# Antibody variants against a DUF6883 domain-containing protein

The target is a DUF6883 domain-containing protein from Methylobacteriaceae.

Target sequence: MSLDDQPTSWLIDQDKITKYLLNLTHRSGGPKPRFFLAFGFAIERPQILAHALASHPILNPPGRERTMPLGYPRLVFEGPLETPDGRAPQIRTVWQCEHPTEARFLTAVPLTR

Starting Fv, numbered sequentially along each chain: VH: QVQLQESGPGLVKPSETLSLTCTVSGFSMDLKDFHWVRQAPGKGLEWLGVIRAYGRTYYNTPFTSRLTISVDTSKNQFSLKLSSVTAADTAVYYCARAWLFVIDHWGQGTLVTVSS VL: EIVLTQSPDFQSVTPKEKVTITCRASQSVYYRLHWYQQKPDQSPKLLIKHMSTLESGIPSRFSGSGSGTDFTLTINSLEAEDAATYYCQQSLRFPFTFGQGTKLEIK

Co-folded model of the target and the binder:
């Protein structure tokens, strides 16, 4: 994907927030819920983490494309995440480009601590 | 009905502080960014700065030492203070709101004249 | 700082004609370019976001196109109410910046 083809819309399923990233009992979540909760996100207000994640690629351009041999291309962004407590930790966000102008959130990975 | 309305003194003396308030209605301030933009008479638009949803501010380079933007969500307001004003600060001042970095609504603007 | 240069600075146009206004960025802003209309004695109004997405309530005679550094606002079949100054604006990086404006008059 060229820089001129980047998405203008960043889609996040609420289940990724409530059932995965902020869910301490999710099998595949690992340390992620403890990480996000520690920076001031809360399961009662999932829209706050969703907003921060949608802001992340916008604040950390241009990202990089990963070619997936049997799937849609992915965009990967690395940089500070805006957090309610202001500490702005480094994370990686990964997005799947299923449409020319839209990307779907796949995951977020803490890069420190 | 999203509305933004600037208020404050229309005349400010040189070296004093220009202070404006923007009162918002028709939407929740939650997760919105709030901007100030000005326009000198007969000139183009000049972006002054923004306060992000969680209080972080970014200011245009010439204003970093003079400009303060703040928010009071309990009053549905955000504010601008510009210290040490000169005649060059005479302009129409607009408040504006943004969602995900797109400024989508503007106030009506208020003229501030810096004069003795 | 990203500089946006508009062309032309001024244009006088007969009603019903097609109008093209350009905006050139000093570096790529991807799709993060927006267009605003400012009628005389009014505040700016968002017309087009993200290069080509028409804002709700804006007439379909307005359209946007471009890529990276070169952007175009098109008014297809100009109407008298379109007399205004038009600004491009980038939202890739702070500080946000505007083009110098294009004043459009009807003759």

All structures here are predicted, and every change in binding is computed from them rather than measured.

## CDR-H1 and CDR-H3 at the target's helix

The first candidate, VH L31F, ranks far lower than the starting design. The original leucine in CDR-H1 rests against Q47, I48 and H51 on a target helix, and its backbone hydrogen-bonds to H51. With phenylalanine, the antibody has no reliably predicted placement. The rigid ring may fit poorly where the smaller, branched leucine sits comfortably.

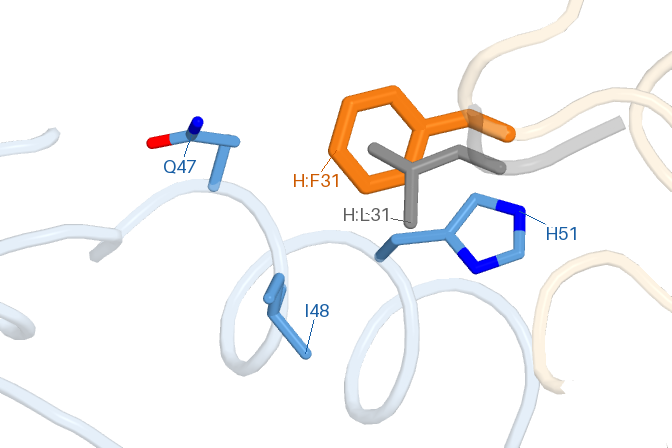
VH L31F beside target Q47, I48 and H51, with the old side chain in gray, the new one in orange and target residues in blue. Dashes in these pictures mark polar contacts in a single prediction; a bond that most other predictions lack is treated as absent in the text.

Pairing VH L31H with VH L100Y gives what is expected to be a much weaker binder than the start. Histidine puts a polar ring in place of leucine, while tyrosine enlarges a CDR-H3 residue that only grazes target H51, A54, S55 and I58. The resulting complex is uncertain, and the effects of the two mutations cannot be separated.

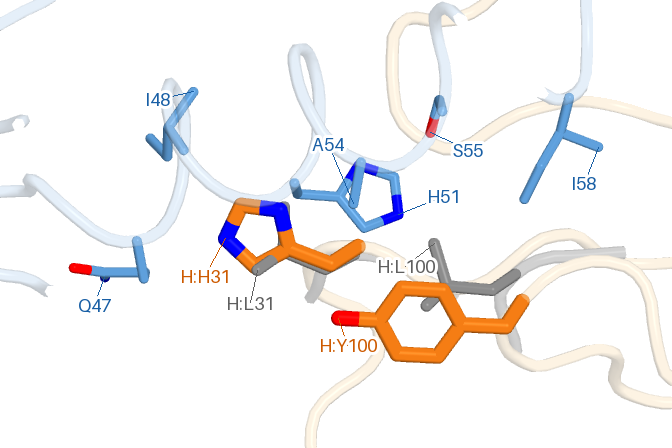
VH L31H and VH L100Y, overlaid on the earlier design's pose, with target Q47, I48, H51, A54, S55 and I58.

## CDR-L1 and CDR-H2 near target I58 and I48

VL R32H ranks about level with the start, which remains the best design so far. The CDR-L1 arginine lies against target I58, whereas the shorter histidine hardly reaches it. Elsewhere, VH Y54 picks up contact with target E82, so a small loss and a small gain may cancel.

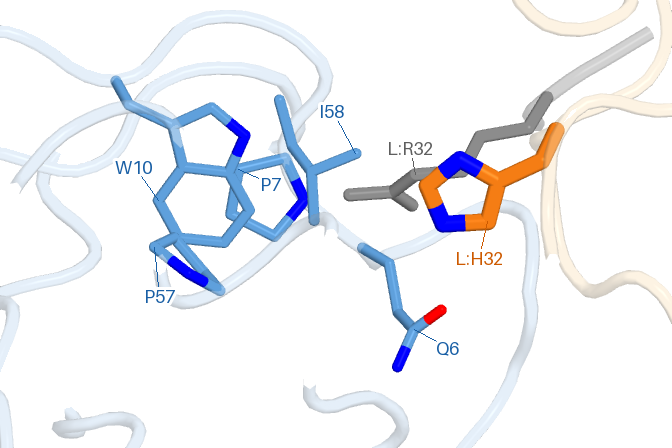
VL R32H with target Q6, P7, W10, P57 and I58.

A candidate carrying VH Y54F and VL R32Y ranks lower than the start. It removes the hydroxyl from a CDR-H2 ring touching target I48 and replaces the flexible arginine beside target I58 with a stiff aromatic group. No dependable structure emerges, so the contacts cannot show which mutation matters.

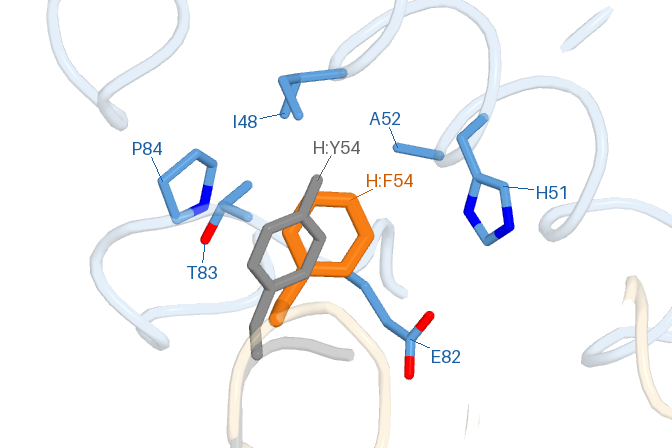
VH Y54F among target I48, H51, A52, E82, T83 and P84.

## VH 31 and VH 101 along the helical face

With VH L31R, the antibody is expected to be a far weaker binder than the starting design. Leucine's fit against target Q47, I48 and H51 gives way to an unsettled pose. A long, charged side chain is probably a poor substitute for compact nonpolar packing here.

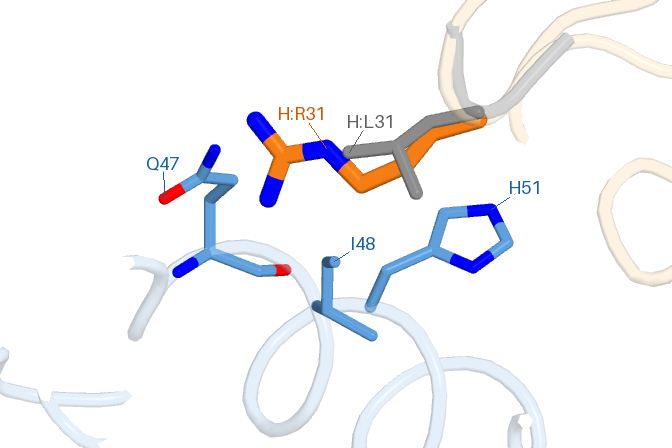
VH L31R, superimposed on the earlier design's pose, next to target Q47, I48 and H51.

VH F101Q also ranks far lower than the start. This CDR-H3 phenylalanine covers target S55, I58 and L59, and the glutamine variant cannot be placed with confidence. A polar amide would be an unfavorable partner for the hydrocarbon side chains of I58 and L59.

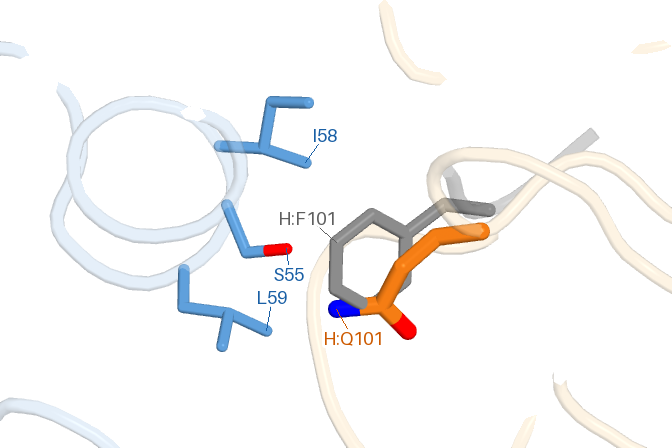
VH F101Q facing target S55, I58 and L59.

Removing that side chain altogether, in VH F101G, yields a candidate expected to bind much more weakly than the start. Glycine leaves nothing to cover target S55, I58 and L59, and may loosen the loop. The pose is again doubtful. Together with glutamine, this suggests a need for hydrophobic bulk.

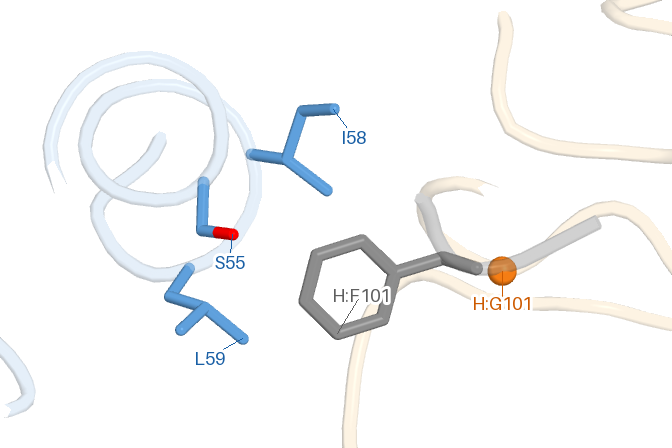
VH F101G with target S55, I58 and L59.

Back in CDR-H1, VH L31Y ranks lower than the starting design. Another ring replaces the leucine beside target Q47, I48 and H51, again without a trustworthy pose, which is consistent with a shape mismatch. The contacts do not explain why tyrosine costs less than phenylalanine.

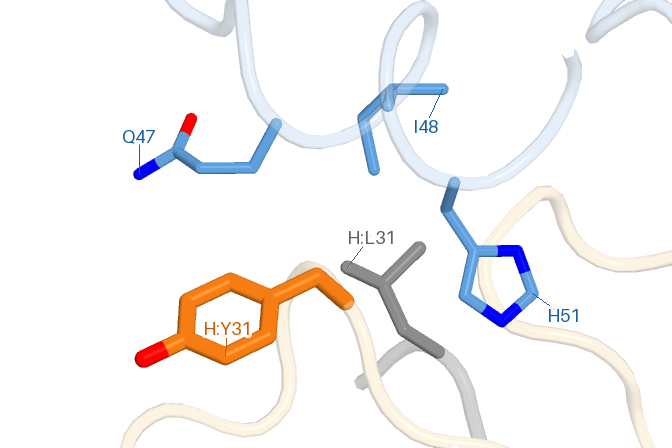
VH L31Y alongside target Q47, I48 and H51.

## CDR-L1 at the target's N-terminus

The combination of VL S28D and VL Y30H is expected to be a much weaker binder than the start. VL S28 originally brushes target D4, and VL Y30 leans on target L3 and P62. The new arrangement is unresolved. Aspartate could repel D4, and histidine offers less nonpolar surface than tyrosine, but neither mutation is tested alone.

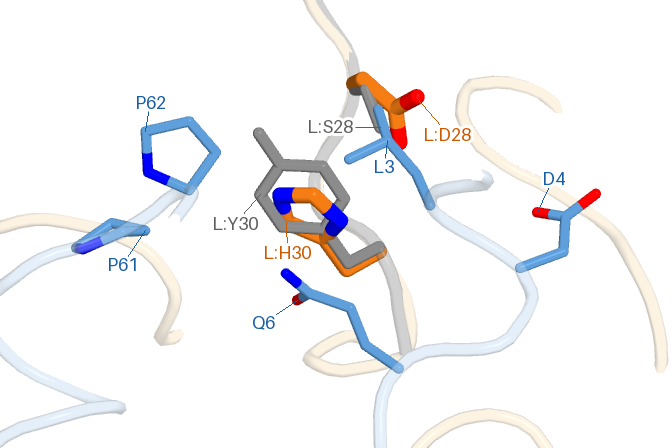
VL S28D and VL Y30H near target L3, D4, Q6, P61 and P62.

## The VH loops around target R45 and E82

VH D30E ranks higher than the start and becomes the best design so far. Aspartate makes only glancing contact with target Q47. Glutamate forms a salt bridge with target R45 and a hydrogen bond to Q47, so its extra methylene appears to bring the same charge within reach of partners. VH Y54 also gains packing against target E82, and the VL G68 backbone hydrogen-bonds to target D4.

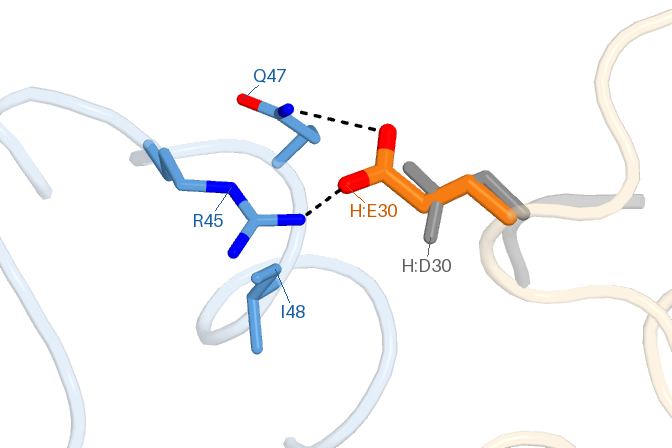
VH D30E with target R45, Q47 and I48.

Adding VH Y54H and VH F101L to that design makes it rank far lower. Beforehand, VH Y54 touches target I48 and E82 and hydrogen-bonds to the I48 backbone, while VH F101 covers target S55, I58 and L59. Afterward, no convincing pose is found. Both replacements are smaller and may sacrifice packing, though their shares of the loss are unknown.

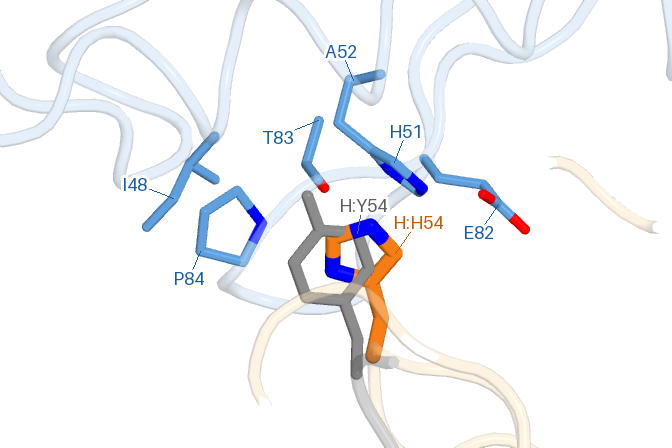
VH Y54H among target I48, H51, A52, E82, T83 and P84.

VH R52K is expected to be a far weaker binder than the best design so far. The CDR-H2 arginine forms a salt bridge with target E82, but the lysine complex is too uncertain to interpret. Keeping the positive charge is apparently not enough, perhaps because lysine cannot reproduce arginine's hydrogen-bond geometry.

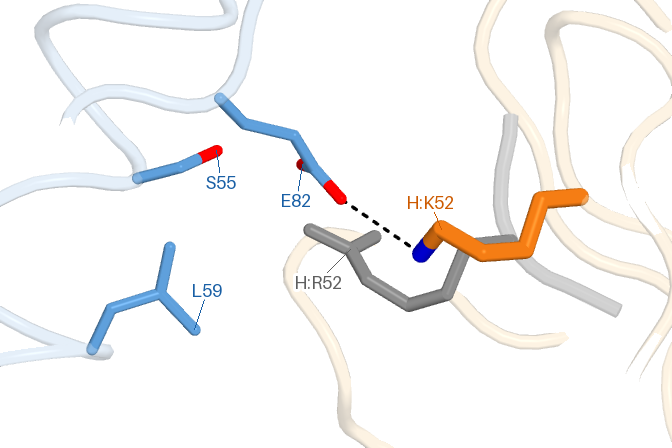
VH R52K near target S55, L59 and E82.

At the same position, VH R52T ranks far higher than the best design so far and is carried forward with VH D30E. Threonine replaces the salt bridge with a hydrogen bond and close packing to target E82. Nearby, VH Y54 gains contact with target H51 and A52, including a hydrogen bond to the A52 backbone. VH F101 loses target S55, and VL Y31 loses target Q6 and P7. A short polar residue may let CDR-H2 settle closer than either arginine or lysine allows.

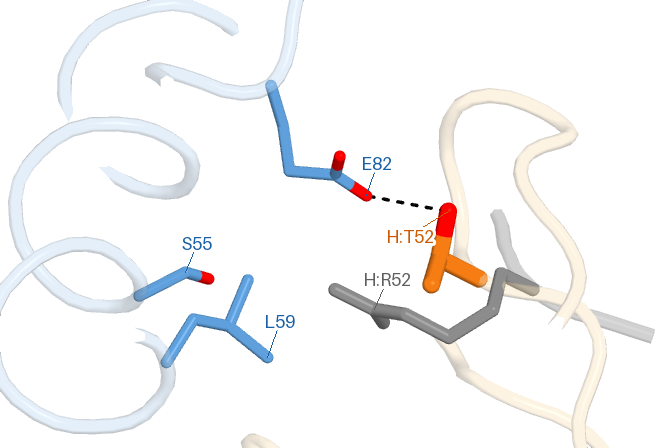
VH R52T near target S55, L59 and E82.

## VH 54 and VL 31 by the target's loops

Together, VH Y54F and VL Y31R are expected to make a stronger binder than the best design so far, and both are kept. VH F54 retains packing with target I48, A52, E82, T83 and P84, but gives up the tyrosine's hydrogen bonds and its contact with target H51. VL Y31 touches target D4, D5, T8 and T101 and hydrogen-bonds to D5, whereas arginine keeps T8 and forms a salt bridge with D5. VH R56 loses contact with target A88. A positive charge plausibly suits this acidic loop, but the gain belongs to the pair.

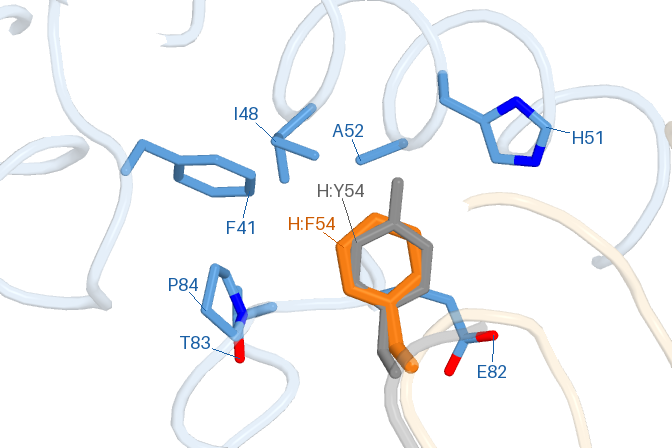
VH Y54F surrounded by target F41, I48, H51, A52, E82, T83 and P84.

VH F54L leaves the ranking about unchanged, so the best design so far keeps phenylalanine. Leucine still meets target I48, E82, T83 and P84, though it misses A52. Meanwhile, VH R56 regains target A88 and VH Y58 hydrogen-bonds to target E82. In this background, nonpolar packing seems to matter more than an aromatic ring.

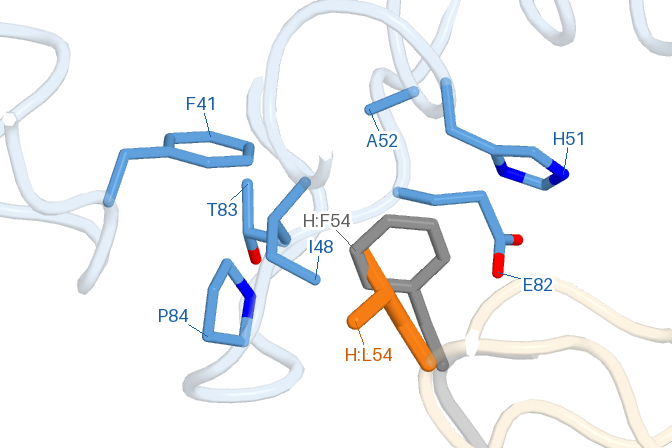
VH F54L surrounded by target F41, I48, H51, A52, E82, T83 and P84.

## CDR-L3 and CDR-H1

The VL F94Y candidate ranks lower than the best design so far. Phenylalanine in CDR-L3 rests on target L59, while tyrosine holds no stable target contact. VH T52 loses its hold on target E82, and VH L31 loses its backbone hydrogen bond to target H51. New contacts from VH E30, R56 and F101 to target Q47, G86 and S55, respectively, apparently do not compensate. The added hydroxyl may be hard to accommodate, shifting the wider interface.

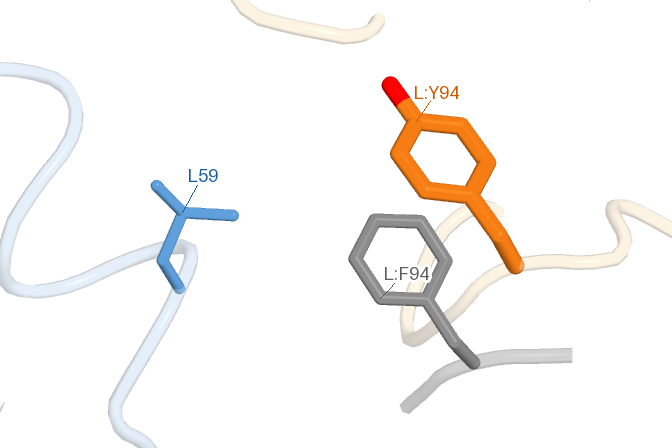
VL F94Y beside target L59.

With VH L31S and VL L92S, the antibody is expected to be a weaker binder than the best design so far. VH S31 still touches target H51 but loses Q47, I48 and the backbone hydrogen bond. VL S92 only skims target I58 and P61, where leucine sits against P61. VH W99 also loses target H51, and VL R32 loses its hydrogen bonds to the target backbone at P57 and I58, although VH Y58, VH L100 and VL R31 gain packing. The serines probably leave nonpolar surface uncovered, but neither can be blamed alone.

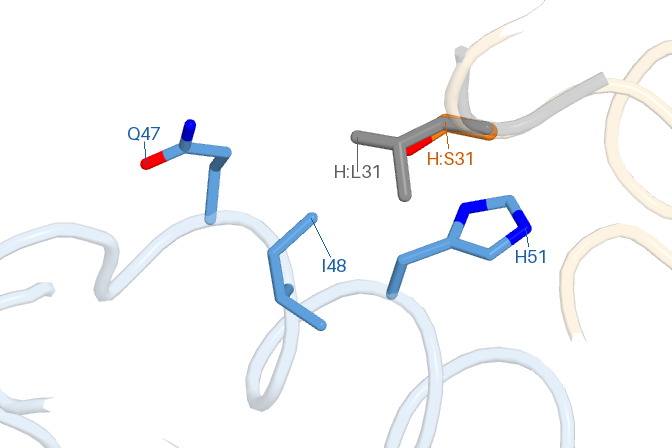
VH L31S with target Q47, I48 and H51.

## The whole interface

The best design overall carries VH D30E, R52T and Y54F with VL Y31R. It ranks far higher than the start, and its interface is predicted with confidence.

Its sequence: VH: QVQLQESGPGLVKPSETLSLTCTVSGFSMELKDFHWVRQAPGKGLEWLGVITAFGRTYYNTPFTSRLTISVDTSKNQFSLKLSSVTAADTAVYYCARAWLFVIDHWGQGTLVTVSS VL: EIVLTQSPDFQSVTPKEKVTITCRASQSVYRRLHWYQQKPDQSPKLLIKHMSTLESGIPSRFSGSGSGTDFTLTINSLEAEDAATYYCQQSLRFPFTFGQGTKLEIK

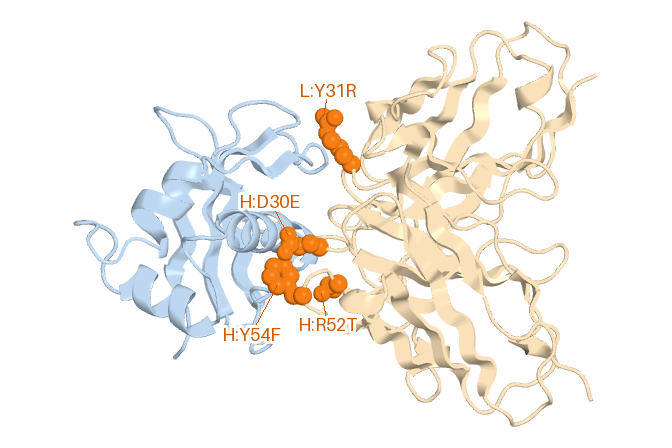
The final complex, with the target in pale blue, the binder in pale orange and side chains that differ from the start as orange spheres.

The predictions favor well-fitted hydrophobic side chains along the target's helical face: leucine at VH 31 against Q47, I48 and H51, phenylalanine at VH 101 against I58 and L59, and phenylalanine at VL 94 against L59. VH 54 accepts phenylalanine or leucine between target I48 and the E82 to P84 loop. VH W99, VH L100, VL Y30 and VL L92 add packing, though none is varied alone.

Around this core, the predictions favor polar side chains of suitable length: glutamate at VH 30 to reach target R45, and compact threonine at VH 52 beside target E82, which forms a salt bridge with VH R56. Arginine at VL 31 complements target D5, with support only from a paired mutation.

The changes they disfavor are aromatic rings or arginine at VH 31, glutamine or glycine at VH 101, lysine at VH 52, a hydroxyl on VL F94, and shrinking both VH L31 and VL L92 to serine.